The target is acetolactate synthase from a Nitrososphaerales archaeon, an enzyme of branched-chain amino acid synthesis; the sequence here may be only one domain of it.

Target sequence: MAVTQISVFVENKPGRFAEISTRLERAKVKTLAFCIADAGDFGIIRLVVNRPELATKALKGFAESSIHVIATSITKKFSVSKIAVLLRSKKINIDYAYTSTKPIGGNPTLILRVDDIARTEKALKEKGAKVLVQEDLS

The binder is a nanobody, numbered sequentially along the chain as shown, not by an antibody scheme.

Starting design: QVQLQESGGGLVQAGGSLRLSCAASGNTDSSAPMGWYRQAPGKEREFVAAIFSRGITRYADSVKGRFTISRDNAKNTVYLQMNSLKPEDTAVYYCASLETQYWGQGTQVTVSS

Predicted structure:
């Protein structure tokens, strides 16, 4: 299964990330990667978690959406720049990227939002990069 | 890449109604948050309305109670019902993917007094 990102759209007010983090912790959901982005009229809190369905329940009432992302291991052979160059050579657009908070399976993990998940997975695997699936995050 | 196509704009008298449509094509997530923005000549693009998962919606104060955003997931289409139109609603209206901030080409709405 492709890795799920939960995007939470919040008003730009203090305390929203703390509330979201607390709800996830109380539901025993682990946050493996996150970032916070400014989309002008909204803040966007992006989360990759071990249990997306449980996270969605814990975040009932927030304006949220689930989308698929690529999760790939950062290694000496597959640095951030080497991954970016590979995807450029395949004309794959990267909308945004962030990293895991801790290593997953011994490696930092790069999270990528791309326009074509299947083509990106194929390109990375053909070069021998490790691409995670949601089951790897449980 | 998501392709966004707006339609339904036109000329309407003040007090009238229009319904805008935004058809999304390509490999789309049907629950992805979508929105409408508008830009009048000489002004900055401004937020109008958004729709999120499970039917959650948000509106700019200037359009609350007059405009309604809705979605038909089977058709991959987002709608903006605009009632009680005013001359200040005259603008090019853009459909947008909120997660990636892609915009369509826009549709002109002109409200005559």
């Amino acid at each position: 299964m492709a890795v799920t990102q939960i995007s939470v759209f919040v008003e730009n007010k203090p305390g929203r990330f703390a509330e979201i983090s607390t709800r996830l912790e109380r539901a025993k959901v682990k946050t493996l990667a996150f970032c916070i982005a400014d989309a002008g009229d909204f803040g966007i809190i992006r989360l990759v978690v071990n249990r997306p369905e449980l996270a969605t329940k814990a975040l009932k009432g927030f304006a949220e959406s689930s989308i698929h992302v690529i999760a790939t291991s950062i290694t000496k052979k597959f640095s951030v720049s080497k991954i970016a160059v590979l995807l450029r050579s395949k004309k794959i657009n990267i909308d945004y990227a962030y990293t895991s908070t801790k290593p997953i399976g011994g490696n930092p993990t790069l999270i990528l939002r791309v326009d074509d998940i299947a083509r990106t997975e194929k390109a990375l695997k053909e070069k021998g990069a490790k691409v995670l699936v949601q089951e790897d995050l449980s | 890449q998501v392709q966004l196509q707006e339609s339904g704009g036109g000329l309407v008298q003040a007090g009238g109604s229009l319904r805008l449509s935004c058809a999304a094509s390509g490999n789309t997530d049907s629950s992805a948050p979508m929105g409408w923005y508008r830009q009048a000549p000489g002004k900055e693009r401004e937020f109008v309305a958004a729709i999120f998962s499970r039917g959650i919606t948000r509106y700019a104060d200037s359009v609350k109670g007059r405009f309604t955003i809705s979605r038909d997931n089977a058709k991959n289409t987002v709608y903006l019902q605009m009632n009680s139109l005013k001359p200040e609603d005259t603008a090019v209206y853009y459909c947008a993917s909120l997660e990636t901030q892609y915009w369509g080409q826009g549709t002109q709405v002109t409200v005559s007094s």

Structures and changes in binding alike come from a structure prediction model and are not measured, so whether any of these designs really binds is unknown.

In the starting pose, the second and third binding loops do most of the work. In the second, Phe52 sits among the target's Phe9, Phe42 and Ala63, Ser53 hydrogen-bonds with Glu64 and Ser65, and Arg54 forms a salt bridge with Glu64. In the third, Leu98 rests against Phe9, and Glu99 reaches a polar patch of Gln5, Ser7, Arg46 and Tyr96. The first loop adds Asp29 against Ile67 and Pro33 against Phe9 and Ser65.

The first mutant combines F52I and E99M. Phe52 fills the greasy pocket of Phe9, Phe42 and Ala63. The Glu99 side chain hydrogen-bonds to Gln5, Ser7 and Tyr96 and pairs with Arg46. Binding call for the double mutant, as modelled: weakened relative to the parent, which stays in place. Neither new side chain is placed with confidence. Methionine cannot replace the acid's charge, which may contribute, but the two swaps are not separated here.

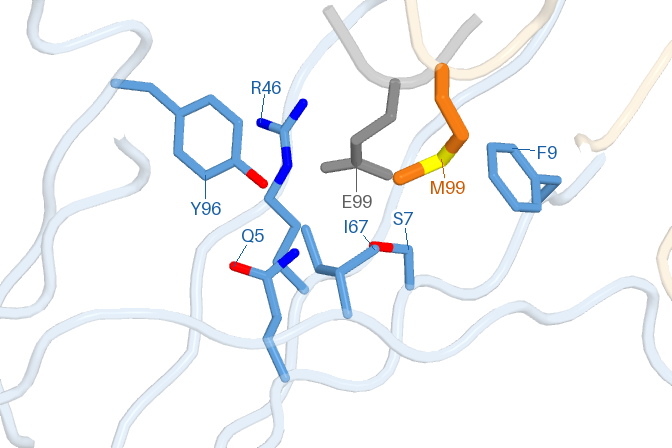
Close-up of E99M, with the old side chain gray, the new one orange and the target's Gln5, Ser7, Phe9, Arg46, Ile67 and Tyr96 blue. Only one of the repeated predictions is pictured each time, with dashes for its possible hydrogen bonds; only those that persist from model to model count as bonds in the text.

Next is F52Y alone, which keeps the aromatic ring and adds a hydroxyl. The parent's Phe52 touches Phe9, Phe42 and Ala63. It seems from the prediction that the F52Y mutant binds the target less strongly than the parent, so Phe52 stays. The new pose is too uncertain to read contacts from; a likely reason is that the added polar group suits this greasy pocket poorly.

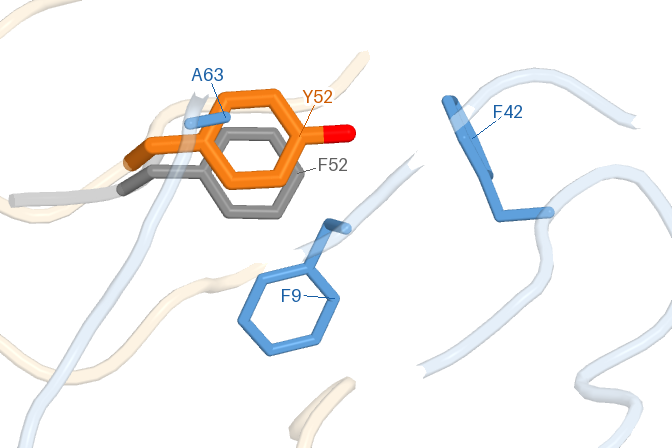
Close-up of F52Y beside the target's Phe9, Phe42 and Ala63.

L98P is a swap in the third loop, where Leu98 lies against the target's Phe9. Set against the parent, the L98P mutant is predicted to be inferior in binding, and the parent is kept. The model does not settle on a placement for Pro98. Proline is rigid and may disturb the loop, though the contacts cannot confirm it.

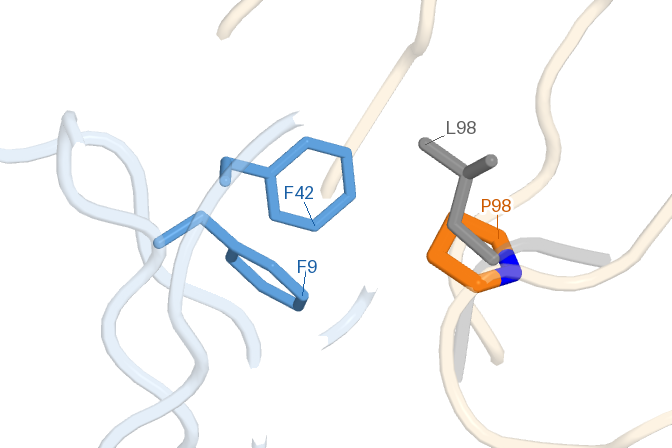
Close-up of L98P, with the target's Phe9 and Phe42.

F52R returns to the second loop and puts a long, positively charged side chain where Phe52 meets Phe9, Phe42 and Ala63. Introducing F52R into the binder is predicted to decrease its affinity for the target by a large margin. The parent is unchanged. No reliable contacts can be given for Arg52, but a charge is probably costly to bury among these mostly greasy neighbors.

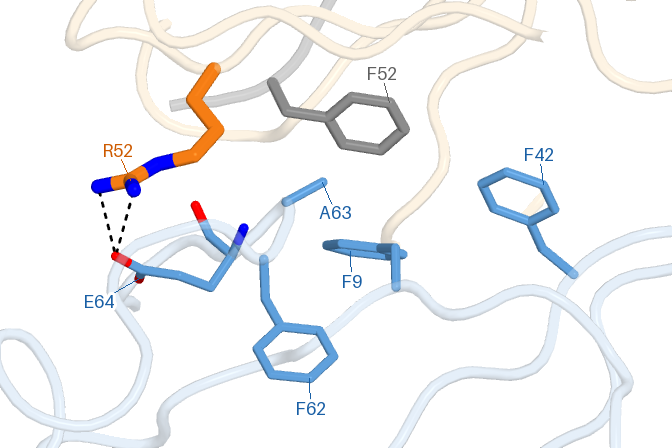
Close-up of F52R, with the target's Phe9, Phe42, Phe62, Ala63 and Glu64.

The next mutant carries F52S and L98E together. In the parent, both positions are greasy and both meet Phe9, with Phe52 also reaching Phe42 and Ala63. Predicted target affinity of the double mutant versus the parent: much lower. The parent remains. Neither new residue has a dependable placement. The pair gives up two greasy side chains at once, which probably hurts, but the share of each is unknown.

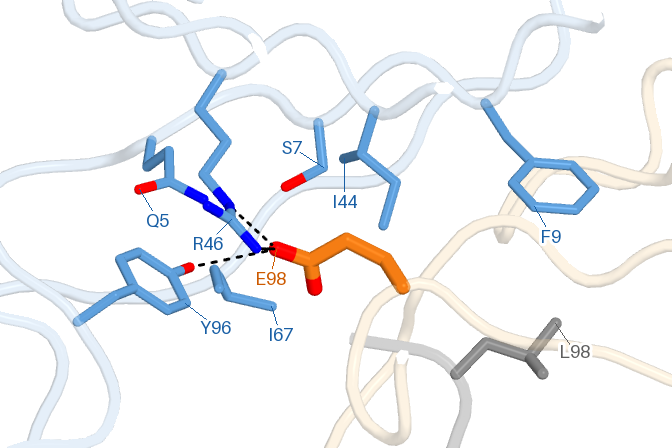
Close-up of L98E, with the target's Gln5, Ser7, Phe9, Ile44, Arg46, Ile67 and Tyr96.

S53A and L98I come as another pair. Ser53 has a backbone-to-backbone hydrogen bond with Glu64, and its side chain hydrogen-bonds to Glu64's backbone and to Ser65; Leu98 touches Phe9. It would seem from the model that the pair leaves affinity for the target about where it was, and the parent is not replaced. Ala53 now only rests against Ser65, Ile98 still touches Phe9, and Asp29 loses Ile67. Why the lost hydrogen bonds cost so little is not clear from the contacts.

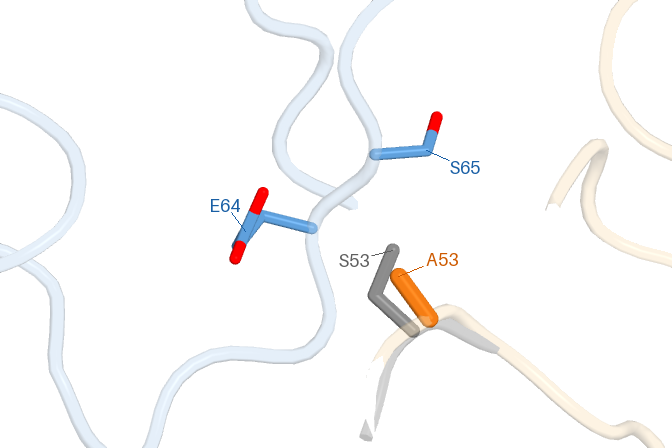
Close-up of S53A, with the target's Glu64 and Ser65.

L98M exchanges one greasy side chain for a longer, unbranched one; Leu98 in the parent reaches only Phe9. Binding call for L98M, again as modelled: improved relative to the parent. This mutant becomes the new parent. Met98 touches both Phe9 and Phe42, and Ser31 gains a side-chain hydrogen bond to the backbone of Ser66. The extra reach of a flexible greasy side chain is a plausible reason.

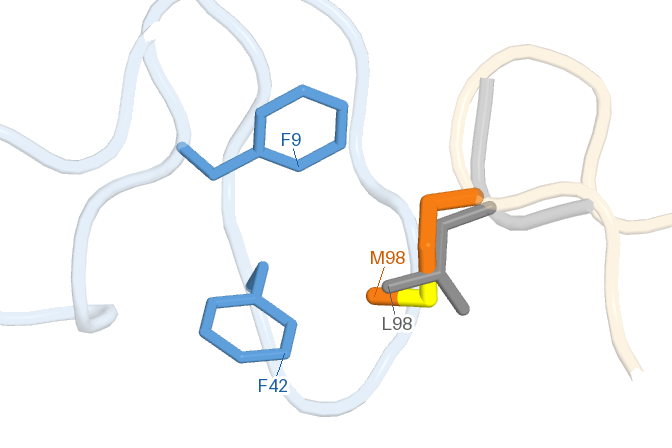
Close-up of L98M between the target's Phe9 and Phe42.

The next mutant joins A32E, in the first loop, with T100V, in the third. Ala32 is only marginally in contact with Ile67, while Thr100 sits against Asp95. It seems that the A32E, T100V mutant is predicted to bind the target more strongly than the parent, and both swaps are carried forward. Glu32 forms a salt bridge with Arg113, and Val100 touches Arg113 as well as Asp95. Glu99 also gains a salt bridge with Arg113 and contact with Ser7. New negative charge near Arg113 is a likely help, but the swaps are not tested apart.

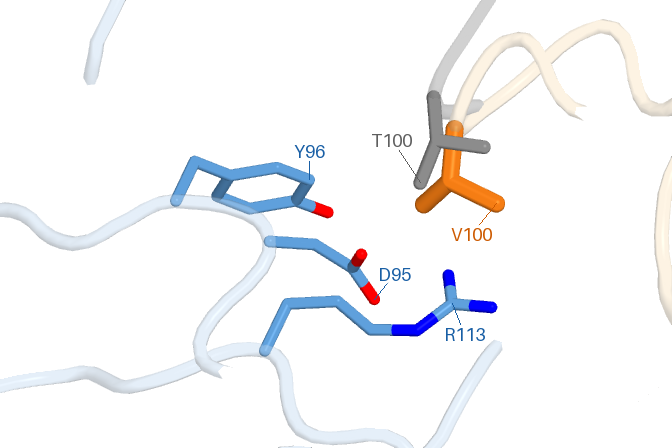
Close-up of T100V, with the target's Asp95, Tyr96 and Arg113.

G55N and Q101R follow as a pair. Gly55 has no steady contact with the target, and Gln101 only grazes Ala39. Set against the parent, the double mutant is computed to be superior in target binding, and it takes over as the parent. Asn55 still has no steady contact, Arg101 only brushes Ala39 and Phe42, and Phe47 loses its contact with Asp41. These contacts do not explain the gain.

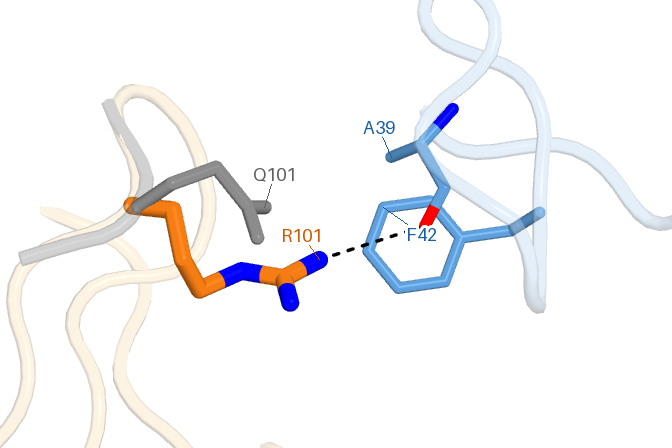
Close-up of Q101R, with the target's Ala39 and Phe42.

E99D and V100K change neighboring third-loop residues. Glu99 bridges to Arg46 and Arg113 and hydrogen-bonds to Gln5, Ser7 and Tyr96; Val100 lies against Asp95, Tyr96 and Arg113. Introducing E99D with V100K is predicted to decrease affinity for the target greatly, so the parent stays. Asp99 keeps only the Arg46 salt bridge. Lys100 pairs with Asp41 and hydrogen-bonds to Ala39's backbone, but Val100's former contacts are gone. The loss of contacts around both positions fits the drop, without showing which swap causes it.

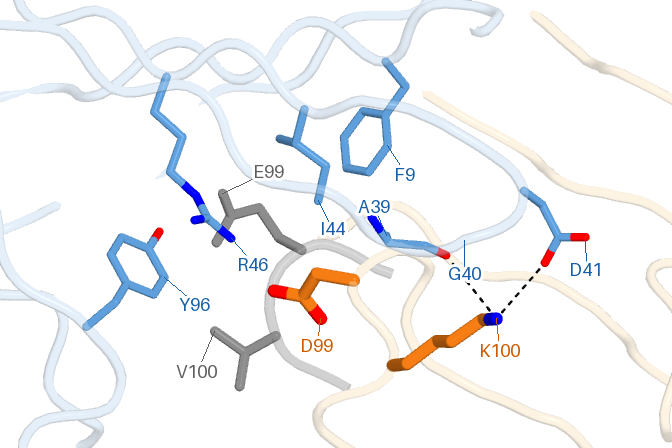
Close-up of E99D and V100K, with the target's Phe9, Ala39, Gly40, Asp41, Ile44, Arg46 and Tyr96.

R58Q lies at the edge of the second loop, where the Arg58 side chain hydrogen-bonds to the backbone of Gly61. Predicted affinity of R58Q versus the parent: lower. Arg58 is retained. Gln58 makes only slight contact with Ala63 and no longer holds Gly61. Glutamine is shorter, which may be why the hydrogen bond is lost.

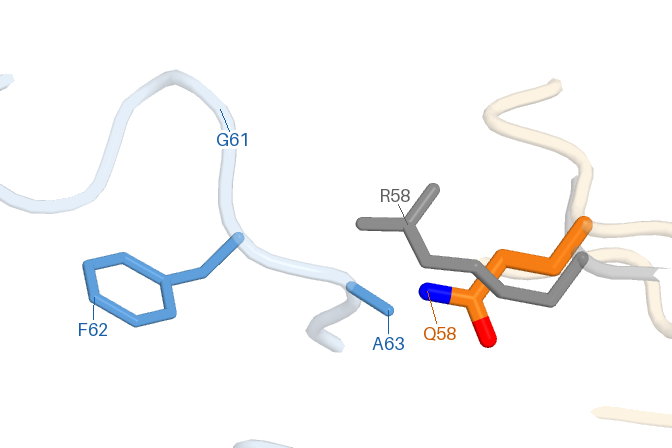
Close-up of R58Q, with the target's Gly61, Phe62 and Ala63.

V100K now comes alone, replacing the valine that lies against Asp95, Tyr96 and Arg113. It would seem from the prediction that V100K leaves affinity for the target far lower, and the parent holds. Lys100 hydrogen-bonds to Ala39's backbone instead, while Glu99 loses its hydrogen bond to Gln5 and its contact with Ser7. One new hydrogen bond probably does not repay the lost valine contacts.

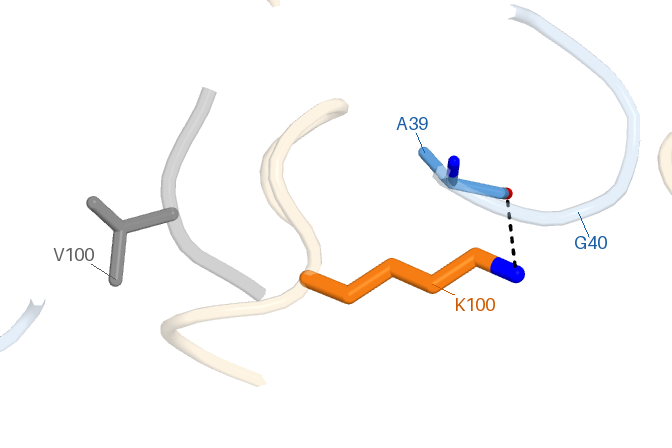
Close-up of V100K, with the old binder laid onto the new pose and the target's Ala39 and Gly40 drawn.

V100K appears again, this time with I56L in the second loop. Ile56 rests against Ala63, and Val100 has the contacts just described. Modelled binding call for the pair: strongly weakened relative to the parent, which is kept. Lys100 gains a salt bridge with Asp41 as well as the hydrogen bond to Ala39's backbone, while Leu56 has only loose contact with Gly61, Phe62 and Ala63. Losing Val100's contacts again fits the result, although I56L may add to it.

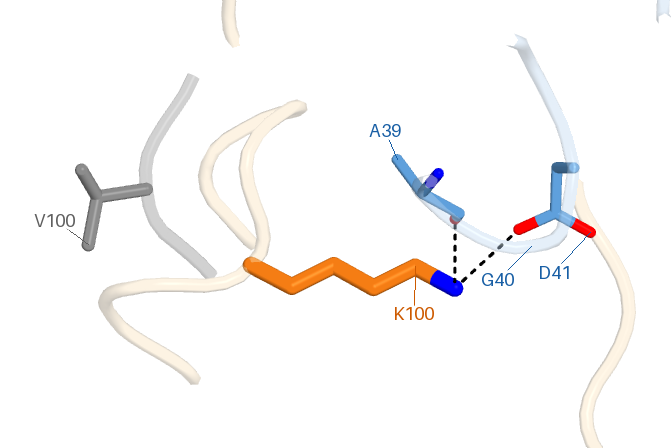
Close-up of V100K from the pair with I56L, with the old binder laid onto the new pose and the target's Ala39, Gly40 and Asp41 drawn.

I56L is next paired with P33A. Pro33 touches Phe9 and Ser65, and Ile56 touches Ala63. It seems that the P33A, I56L mutant is predicted to bind the target less strongly than the parent, and neither swap is kept. Ala33 keeps Phe9 but loses Ser65, while Leu56 still meets Ala63. Alanine's smaller size may matter, but the pair leaves the cause open.

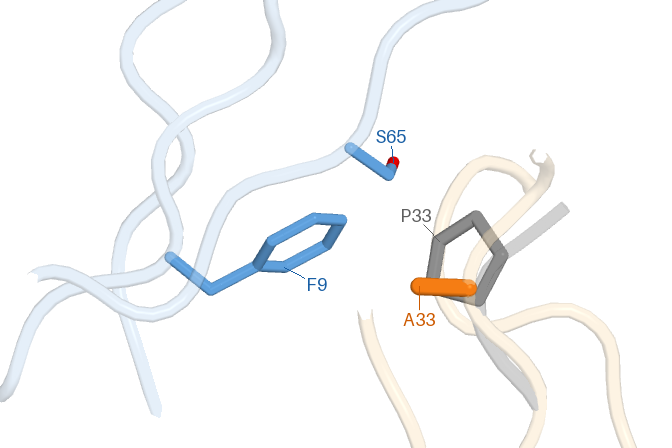
Close-up of P33A, with the target's Phe9 and Ser65.

S31G and V100K are tried together. The Ser31 side chain hydrogen-bonds to Ser66's backbone, and Val100 sits against Asp95, Tyr96 and Arg113. Set against the parent, the double mutant is predicted to be inferior, so the parent stays. Gly31 makes a backbone hydrogen bond to Ser65, and Lys100 again finds Asp41 and Ala39, but Arg54 loses its salt bridge with Glu64. The missing valine contacts are again a likely factor; the effect of S31G cannot be separated.

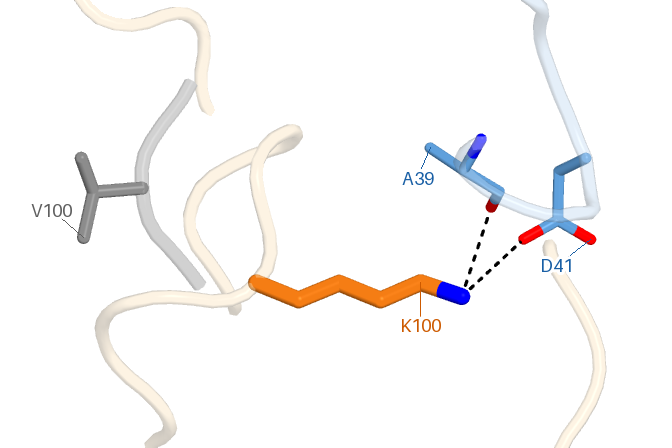
Close-up of V100K from the pair with S31G, with the old binder laid onto the new pose and the target's Ala39 and Asp41 drawn.

E99D now comes alone. Glu99 in the parent bridges to Arg46 and Arg113, hydrogen-bonds to Gln5, Ser7 and Tyr96, and touches Phe9 and Ile67. Introducing E99D into the binder is predicted to increase its affinity for the target, and the mutant becomes the parent. Asp99 keeps both salt bridges and the hydrogen bonds to Ser7 and Tyr96, but gives up Gln5 and Phe9. Asp29 gains a salt bridge with Arg113, and Asn27 touches Asp115. The shorter acid keeps the key charge pairing and may fit better.

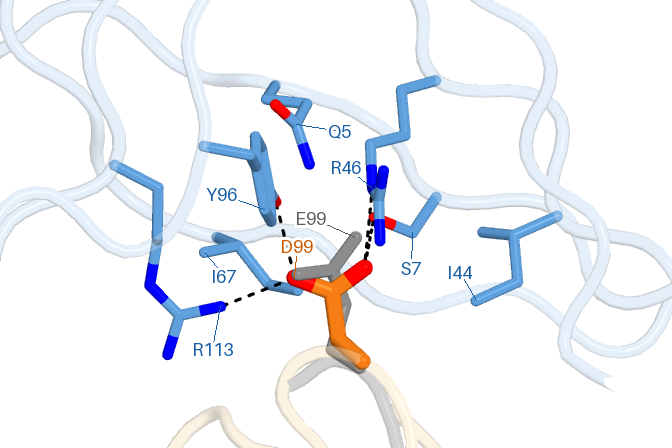
Close-up of E99D, with the target's Gln5, Ser7, Ile44, Arg46, Ile67, Tyr96 and Arg113.

That last mutant is the best design overall, predicted to bind far better than the starting one. It carries A32E, G55N, L98M, E99D, T100V and Q101R.

Final design: QVQLQESGGGLVQAGGSLRLSCAASGNTDSSEPMGWYRQAPGKEREFVAAIFSRNITRYADSVKGRFTISRDNAKNTVYLQMNSLKPEDTAVYYCASMDVRYWGQGTQVTVSS

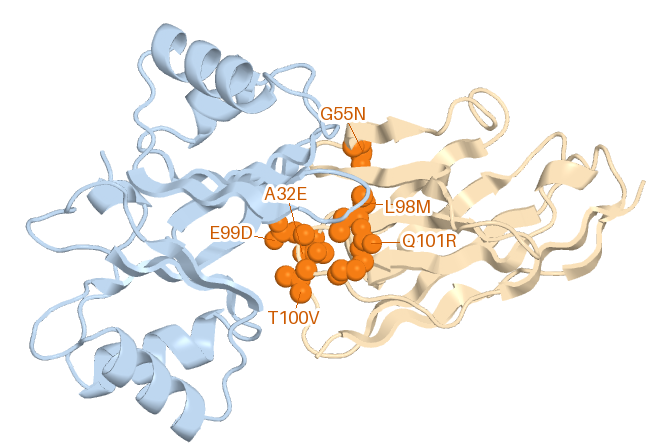
The whole final complex, with the target pale blue, the binder pale orange and the side chains that differ from the start shown as orange spheres.

What this target wants, as far as the predictions go, is a greasy core beside a well-placed negative charge. Position 52 favors phenylalanine against Phe9 and Ala63: tyrosine and arginine are each predicted to be worse alone, and isoleucine and serine are worse in pairs. Position 98 favors a flexible greasy side chain, with methionine best; proline is to be avoided, and glutamate looks poor, though it was tried only alongside F52S.

Position 99 favors a short acid facing Arg46 and Arg113. Methionine there looks unfavorable, with the doubt that it came with F52I. Position 100 favors a small greasy residue such as valine. Lysine lowers predicted binding alone and in every pair tried, even when it finds Asp41. Position 58 favors arginine, which holds Gly61's backbone.

Other preferences are less certain. Glu32 seems useful near Arg113 but arrived with T100V, and the benefit of Asn55 and Arg101 is shared and unexplained. Pro33 and Ile56 are safest left alone, since their swaps were never isolated. Ser53 makes several hydrogen bonds, yet losing some of them alongside L98I changes little.